# Mutations in a minibinder against a Methylobacterium MarR family regulator

Target, a MarR family winged helix-turn-helix transcriptional regulator (possibly one domain of it): MPEDDTPLVNPMEARLGYQLRRASAALMAGLAEALVPLDLRITEATVLMVLAENRNATQSALGRLLGIKRANMAPLVARLAARGLIDRAPVDRRSHGLHLTREGERLAAAAFRATAEYDGRFFGGDPDPEELRARLQVLWGAGAPEDGDE

Starting binder, 67 residues: DDEIEELLSGSNGHSLEIFLTARAESQEALAAIENGDDDDDDDYDEDDVIDEVEFWGRIIDAYLAAQ

Backbone model:
Amino acid sequence: MPEDDTPLVNPMEARLGYQLRRASAALMAGLAEALVPLDLRITEATVLMVLAENRNATQSALGRLLGIKRANMAPLVARLAARGLIDRAPVDRRSHGLHLTREGERLAAAAFRATAEYDGRFFGGDPDPEELRARLQVLWGAGAPEDGDE
Amino acid sequence: DDEIEELLSGSNGHSLEIFLTARAESQEALAAIENGDDDDDDDYDEDDVIDEVEFWGRIIDAYLAAQ
Repeated sequence: MPEDDTPLVNPMEARLGYQLRRASAALMAGLAEALVPLDLRITEATVLMVLAENRNATQSALGRLLGIKRANMAPLVARLAARGLIDRAPVDRRSHGLHLTREGERLAAAAFRATAEYDGRFFGGDPDPEELRARLQVLWGAGAPEDGDE
Repeated sequence: DDEIEELLSGSNGHSLEIFLTARAESQEALAAIENGDDDDDDDYDEDDVIDEVEFWGRIIDAYLAAQ
């Protein structure tokens, strides 16, 4: 048997970091596909879903929460506003908050269902998904801040 | 450019108000950095704020040109 017929071996597969990268890429591809019928990018859907739970969050607060620079947040906000999915309103003398329009609320709910459904299928083989969630949160340092700001 | 035109295809006058307000806030944030009023807020990278101000200006100009 020629040596060229031997299956390739990827030694990185023994490393948990490699497994995490591969699983994350697969998950993100599936989430993106689940959002195609809604014409939403993953980050846009995330913003809508965060606003569904956090009325009048500022653009700055959203950027901090999601780890997105201001210059990259602005096009996201502009697209959502142009689609009539969000509005701005003064929260105080310092800034404006973002909130969902009625169509924005409808789309946020649809995005939540689509992504939750895919997430459930993706992790549906795990015998203890709550334990997995907790272990993953430790790795990236998830806190449970009451209001989302530091 | 074509990305901004696609973005604006569904926009209206309410969208313009949102864009104008966002530019004003980003301009105020830039002024605070330049005046040294930025304390320990690590969210303020001056180049990032400049890029945001420029983005809002471009989208407002494109919106008005399309009217």

The target site combines a helical surface, including Ala74, Pro75, Val77, Ala78, Ala81 and Ala82, with strand residues Asp87, Arg88 and His96. Gln59, Lys69, Arg70 and Arg79 add polar and charged groups. All structures and outcomes here come from computation, not from measurement of affinity.

Each candidate mutates the incumbent, the best binder so far, and is compared with it.

## 1. Leu7→Lys/Asp43→Asn

Binder Leu7, in helix 1, rests against target Ala78 and Arg79, while loop residue Asp43 has no stable contact. The pair brings a large predicted loss, and the complex cannot be modelled reliably. Lysine may be repelled by Arg79, but the effects of the two mutations cannot be separated.

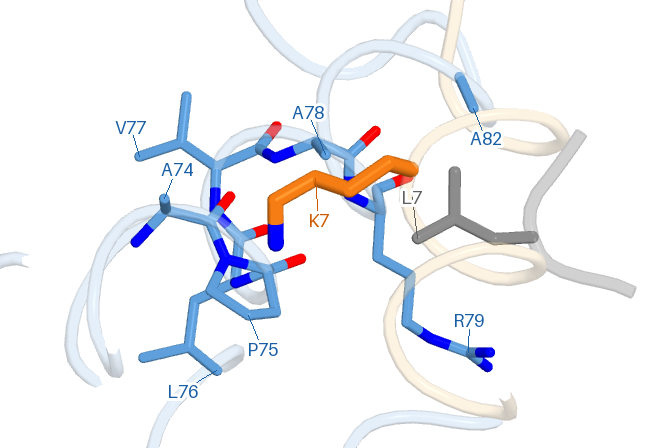
Leu7→Lys overlaid on the incumbent's pose near target Ala78 and Arg79, with the old side chain gray, the new one orange and target residues blue. In every panel, a dashed line is a polar contact in that particular model; only those that persist from model to model count as bonds in the text.

## 2. Ser11→Pro

Ser11 lies in a binder loop and touches target Ala82. The mutation is predicted to diminish binding. Pro11 keeps no lasting contact with the target, perhaps because its ring restricts the backbone and shifts the loop.

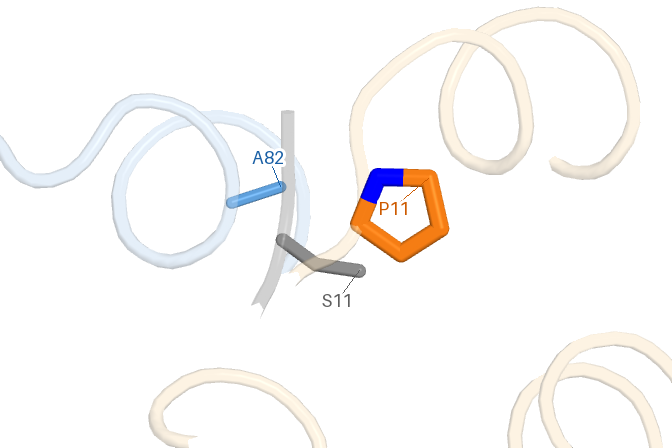
Ser11→Pro beside target Ala82.

## 3. Tyr44→Ile/Glu52→Asp

Binder loop residue Tyr44 has no persistent target contact. Glu52, in helix 3, hydrogen-bonds to target Gln59 and lies against Arg70, forming a salt bridge. A large predicted loss follows, with no dependable placement of the binder. Aspartate keeps the charge but is a methylene shorter and may not reach these partners, although Ile44 could also contribute.

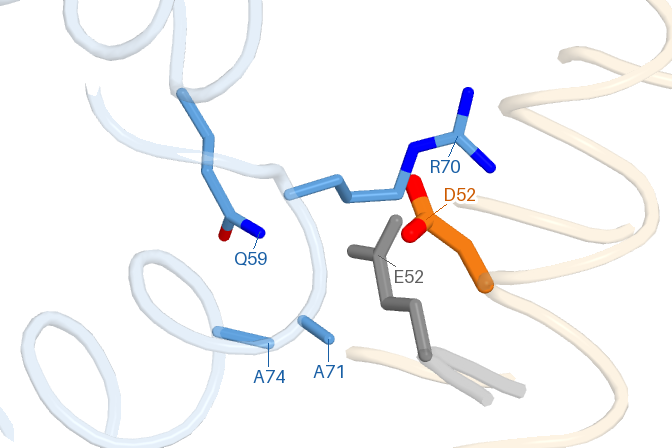
Glu52→Asp with target Gln59, Arg70, Ala71 and Ala74.

## 4. Asp48→Phe

Asp48, in binder helix 3, sits against target Lys69 and Arg70 and hydrogen-bonds to the backbone of Arg70 and Ala71. Phenylalanine is predicted to diminish binding sharply, leaving the binding mode uncertain. Its ring cannot replace those hydrogen bonds and probably fits poorly at a basic spot suited to a small acid.

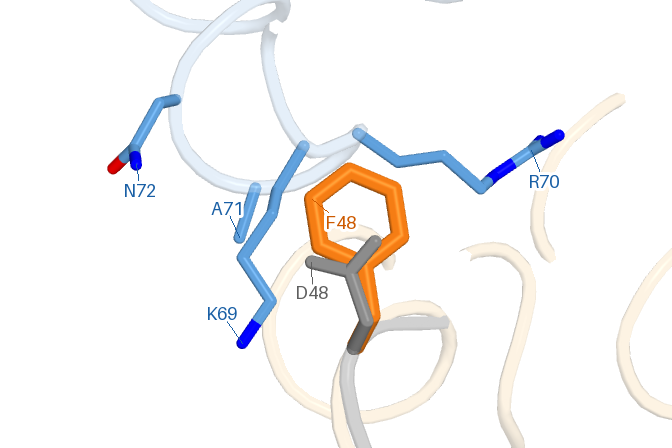
Asp48→Phe overlaid on the incumbent's pose near target Lys69, Arg70 and Ala71.

## 5. Glu25→Leu/Glu52→His

Glu25, in binder helix 2, forms a salt bridge with target Arg88, touches Ser95 and His96, and hydrogen-bonds to the His96 side chain and backbone. Glu52 engages target Gln59 and Arg70. The candidate shows a large predicted loss and yields no trustworthy complex. Each mutation removes an acid paired with an arginine, so either or both could be responsible.

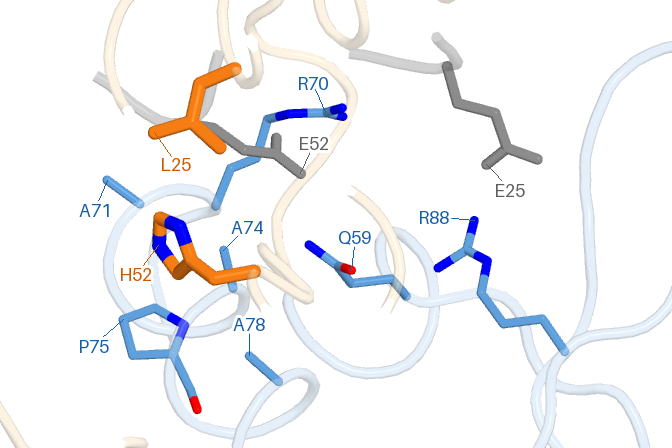
Glu25→Leu/Glu52→His overlaid on the incumbent's pose near target Gln59, Arg70 and Arg88.

## 6. Val49→Tyr

Val49, in binder helix 3, leans on target Arg70. Tyrosine produces a large predicted loss. Tyr49 still touches Arg70, binder Tyr44 joins it, and Glu52 gains contact with target Ala74. However, binder Asp48 loses its packing with Lys69 and Arg70 and its hydrogen bond to the Arg70 backbone. The larger ring appears to displace a polar anchor worth more than the added packing.

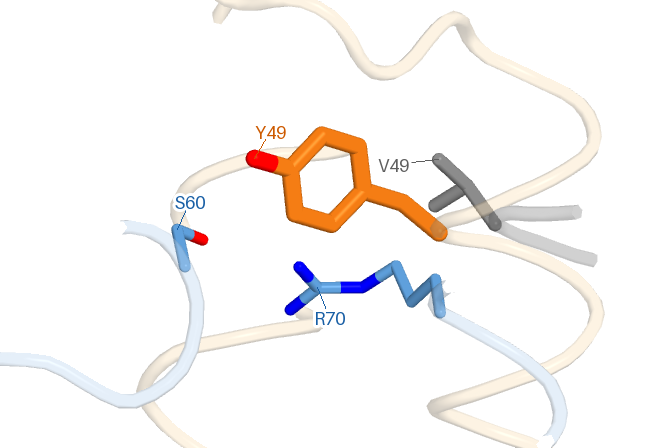
Val49→Tyr with target Ser60 and Arg70.

## 7. Thr21→Gly/Ala29→Asp

Both positions are in binder helix 2, where Thr21 contacts target His96 and Ala29 only grazes Arg70. Together the mutations give a predicted gain, and this candidate becomes the incumbent.

Asp29 settles against Arg70 in a salt bridge, and Gly21 lightly touches target Arg88. Binder Glu25 gives up its Ser95 contact and its hydrogen bonds to His96. The new charge pair is a plausible source of the gain, but neither mutation is tested alone.

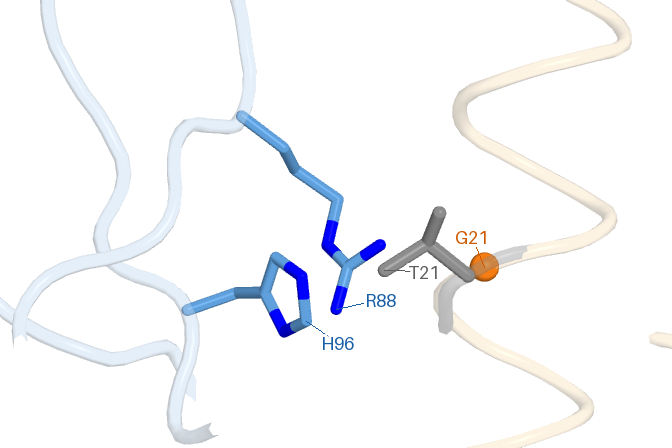
Thr21→Gly with target Arg88 and His96.

## 8. Asp43→Asn/Glu52→Lys

Binder Asp43 now brushes target Arg64, and Glu52 touches Ala74 as well as bonding with Gln59 and Arg70. The mutations are predicted to diminish binding greatly, and no reliable arrangement emerges. Lys52 would put a positive charge beside Arg70, a likely penalty, though the share due to Asn43 is unknown.

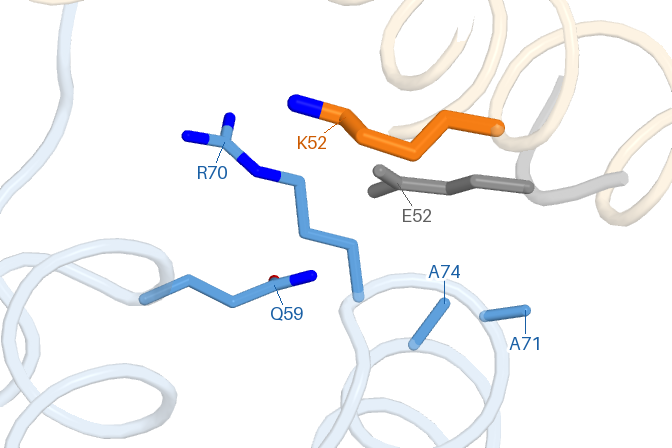
Glu52→Lys with target Gln59, Arg70, Ala71 and Ala74.

## 9. Ala22→Gly

Ala22, in binder helix 2, makes only marginal contact with target Arg88. Removing its methyl group causes a large predicted loss and leaves the binder's position unresolved. So light a contact hardly explains the result. Consecutive glycines at 21 and 22 may destabilize the helix, and the mutation also leaves less side chain to meet the target.

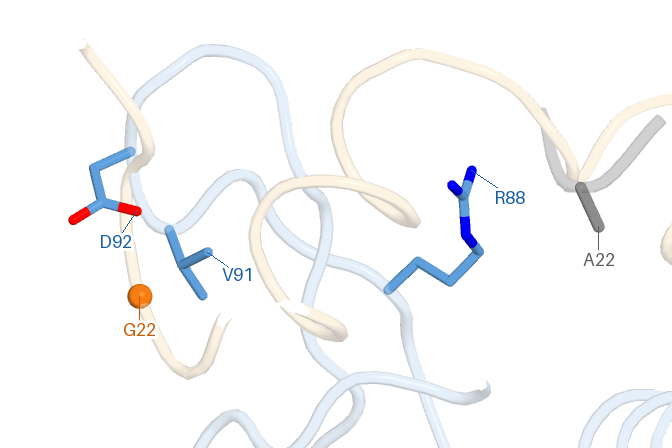
Ala22→Gly overlaid on the incumbent's pose near target Arg88, Val91 and Asp92.

## 10. Gly10→Tyr

Gly10, in a binder loop, just reaches target Ala82. Predicted binding is essentially unchanged, and the incumbent stays.

Tyr10 hydrogen-bonds to target Arg79 and lies against Ala82 and Arg83. Binder Glu3 gains contact with target Pro75, Glu6 forms a salt bridge with Arg41, and Asn12 hydrogen-bonds to the Ala82 backbone, while Ser11 leaves Ala82. These additions may be too exposed to matter much, or may be offset by the cost of rearranging the loop.

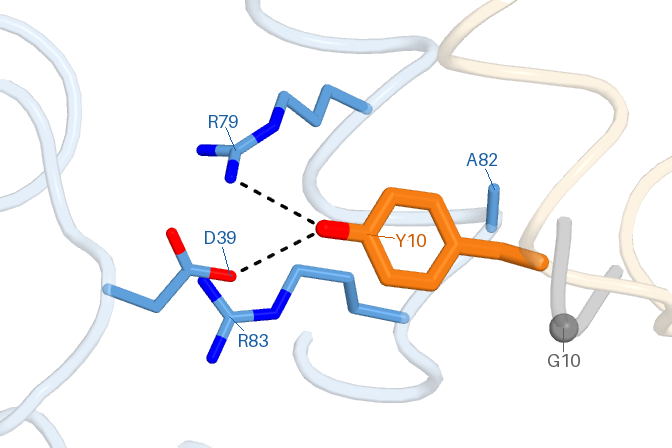
Gly10→Tyr with target Arg79, Ala82 and Arg83.

## 11. Glu52→Asp

Binder Glu52, which contacts target Gln59, Arg70 and Ala74, is shortened with no accompanying mutation. The result is a large predicted loss, without a credible model of the complex. Negative charge alone is therefore insufficient, and glutamate's reach probably lets it join Gln59 and Arg70. This mutation could account for the loss in candidate 3 without any effect from Ile44.

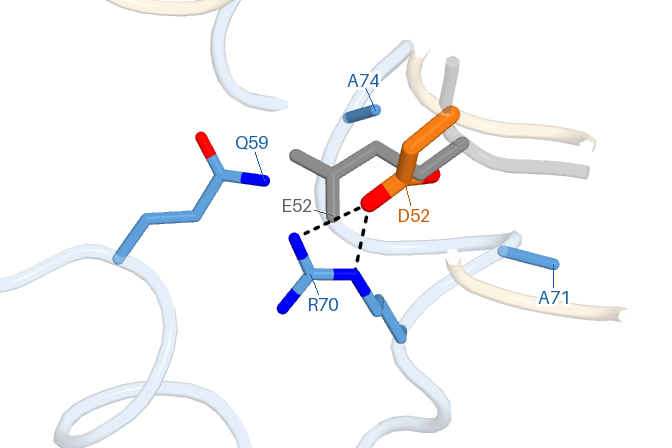
Glu52→Asp among target Gln59, Arg70, Ala71 and Ala74.

## 12. Ser26→Arg

Ser26, in binder helix 2, skims target Arg70. Arginine is predicted to diminish binding. Arg26 finds no stable partner on the target, binder Asp29 loses its salt bridge to Arg70, and Asp48 loses its Lys69 contact and its hydrogen bond to the Arg70 backbone.

Elsewhere, binder Ser15 hydrogen-bonds to the target Ala81 backbone, Phe19 meets Ala82 and Glu25 regains Ser95. These do not appear to compensate for placing a bulky, positive side chain among the acids around Arg70.

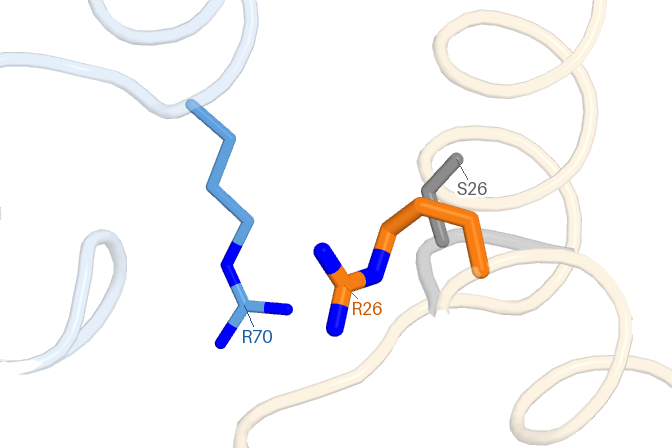
Ser26→Arg near target Arg70.

## 13. Ile18→Leu/Trp56→Leu

Ile18, in binder helix 2, fits against target Ala81 and Arg88, while Trp56, in helix 3, covers Ala74, Val77 and Ala78. A large predicted loss results, and the docking becomes uncertain. Both positions remain hydrophobic, which suggests that shape or size matters. Leucine offers much less surface than tryptophan and branches differently from isoleucine, but neither change is isolated.

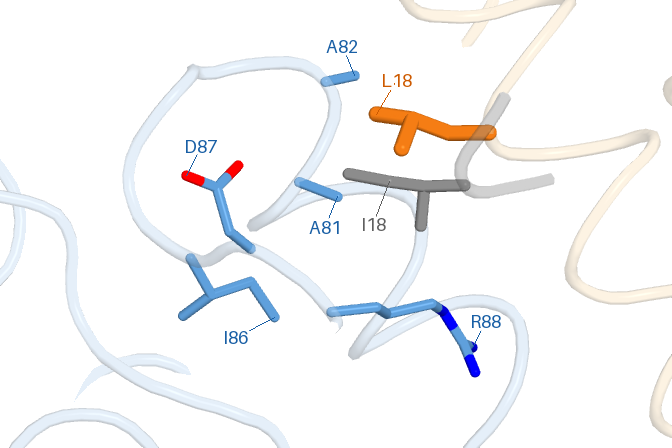
Ile18→Leu with target Ala81, Asp87 and Arg88.

## 14. His14→Tyr/Asp51→Ile

His14, in binder helix 2, touches and hydrogen-bonds to target Asp87. Asp51, in helix 3, has a glancing contact with Ala71. The combination registers a predicted loss.

Tyr14 preserves both kinds of interaction with Asp87, Ile51 rests on Ala71, and binder Ile18 gains contact with Asp87. The contacts do not explain the loss, although removing an acid near a basic surface may play a part.

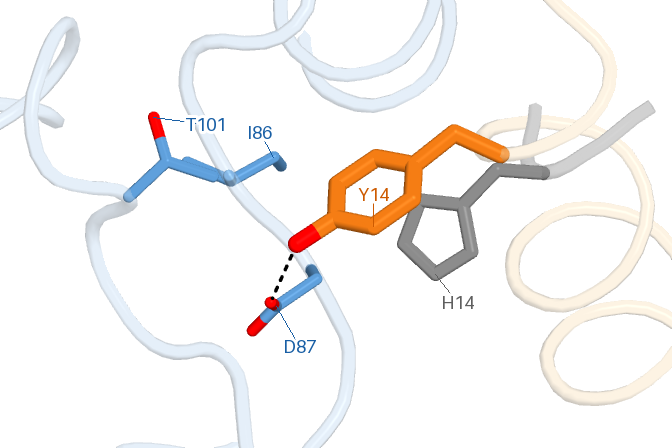
His14→Tyr with target Ile86, Asp87 and Thr101.

## 15. Ser26→His

Binder Ser26, at the edge of target Arg70, is replaced by an imidazole side chain. This is predicted to diminish binding severely, and no well-defined complex is obtained. Histidine is usually neutral, so charge repulsion is unlikely to explain both this result and that of Arg26. Limited room beside Arg70 would fit both.

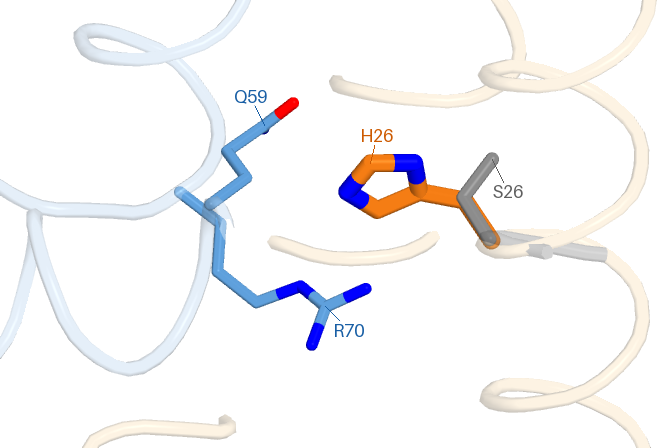
Ser26→His overlaid on the incumbent's pose near target Gln59 and Arg70.

## 16. Ala22→Met

Binder Ala22 offers only a methyl group toward target Arg88, which it scarcely reaches. Methionine is predicted to boost binding, and the candidate becomes the incumbent, retaining Gly21 and Asp29.

Met22 nestles against both Gln59 and Arg88 of the target. Its flexible, nonpolar chain probably fills space that alanine leaves open, while remaining well suited to a helix. The order of methionine, then alanine, then glycine is consistent with this reading.

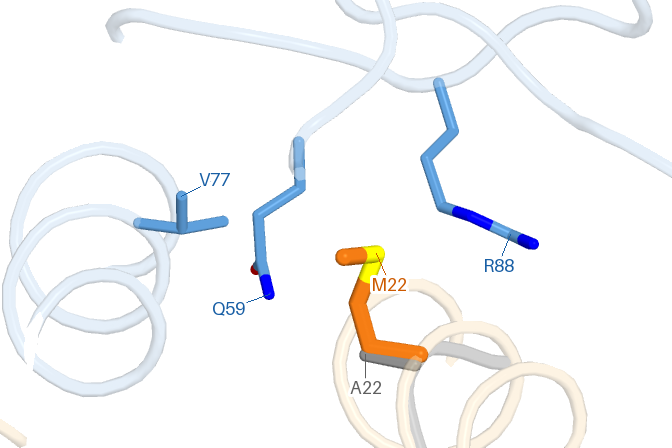
Ala22→Met with target Gln59, Val77 and Arg88.

## 17. Ser11→Trp/Glu52→Leu

Binder Ser11 touches target Ala82, and Glu52 holds its hydrogen bond to Gln59 and salt bridge to Arg70. The predicted loss is large, with no convincing placement of the binder. Leucine can make neither polar interaction, which fits the other results at position 52, but the bulky Trp11 may add its own penalty.

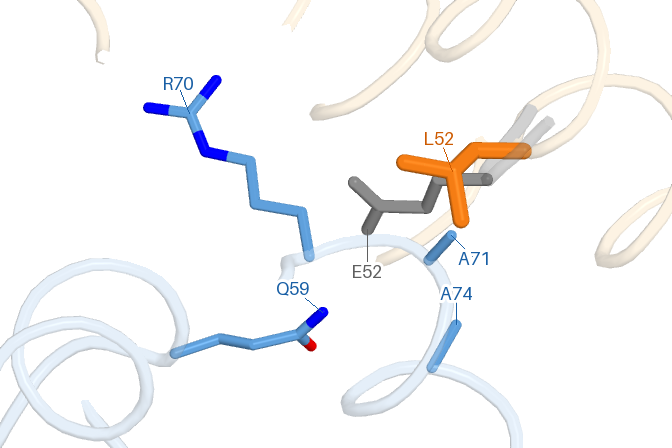
Glu52→Leu with target Gln59, Arg70, Ala71 and Ala74.

## 18. Leu7→Tyr

Leu7, in binder helix 1, lies across target Ala78 and Arg79. Tyrosine gives a predicted loss. Tyr7 contacts target Pro75 instead, suggesting that the longer, flat side chain cannot occupy leucine's place and that its new contact is a poorer substitute.

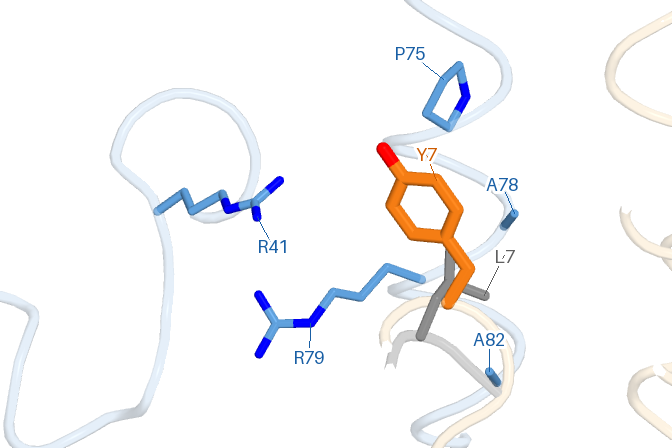
Leu7→Tyr with target Pro75, Ala78 and Arg79.

## 19. His14→Asn/Phe19→Asn

In binder helix 2, His14 hydrogen-bonds to target Asp87 and Phe19 sits on Ala78. The two asparagines are predicted to diminish binding substantially, and the model no longer settles on a reliable interface. Asn19 removes hydrophobic cover from Ala78, Asn14 may fall short of Asp87, and asparagine is a weak helix former. Their separate contributions are unknown.

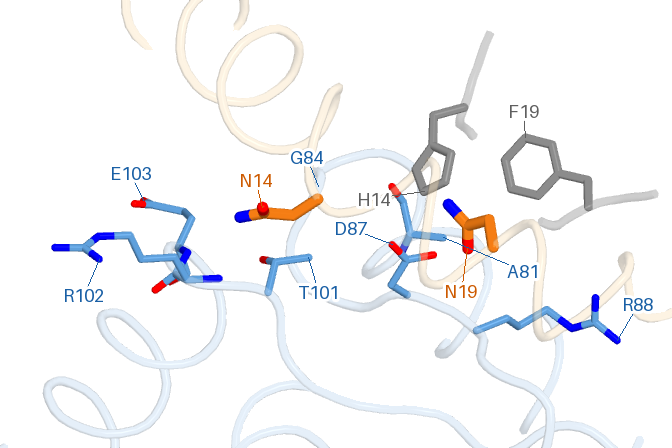
His14→Asn/Phe19→Asn overlaid on the incumbent's pose near target Ala81, Asp87 and Arg88.

## The best design

Candidate 16 is the best overall, carrying Thr21→Gly/Ala22→Met/Ala29→Asp: DDEIEELLSGSNGHSLEIFLGMRAESQEDLAAIENGDDDDDDDYDEDDVIDEVEFWGRIIDAYLAAQ

It shows a large predicted gain over the starting binder, and its interface is modelled with confidence. All three mutations lie in helix 2. In this model the binder's Gly21 backbone hydrogen-bonds to target Arg88, and Glu25 again contacts Ser95 and the His96 backbone.

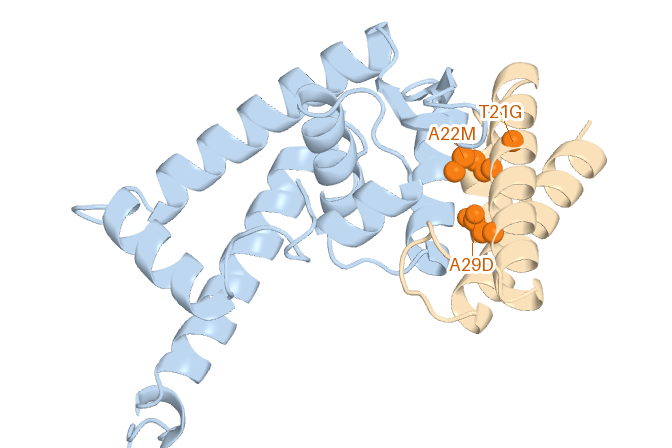
The final complex, with the target pale blue, the binder pale orange and side chains that differ from the start as orange spheres.

## What the predictions favor on this target

The predictions favor precisely placed acids around target Arg70. Binder position 52 prefers glutamate, which also reaches Gln59, and even aspartate there brings a large predicted loss. Asp48 engages the backbone of target Arg70 and Ala71, while Asp29 adds a salt bridge to Arg70, though its benefit is seen only together with Gly21. Near target Arg88, the favored arrangement has binder Glu25 supplying a salt bridge and a flexible hydrophobic side chain, Met22, reaching across to Gln59.

The target's alanine-rich helix is covered by hydrophobic binder residues Leu7, Ile18, Phe19, Phe55 and Trp56, with His14 hydrogen-bonding to target Asp87 nearby. Of these, only Leu7 is mutated alone, and Phe55 is untested. Support for the others, as for Glu25, rests on modelled contacts and paired mutations.

The predictions argue against bulky side chains at binder positions 26, 48 and 49, positive charge near target Arg70, tyrosine at 7, proline at 11 and glycine at 22 next to Gly21. Extra contacts do not by themselves bring a predicted gain, particularly when they come at the expense of the polar network around Arg70.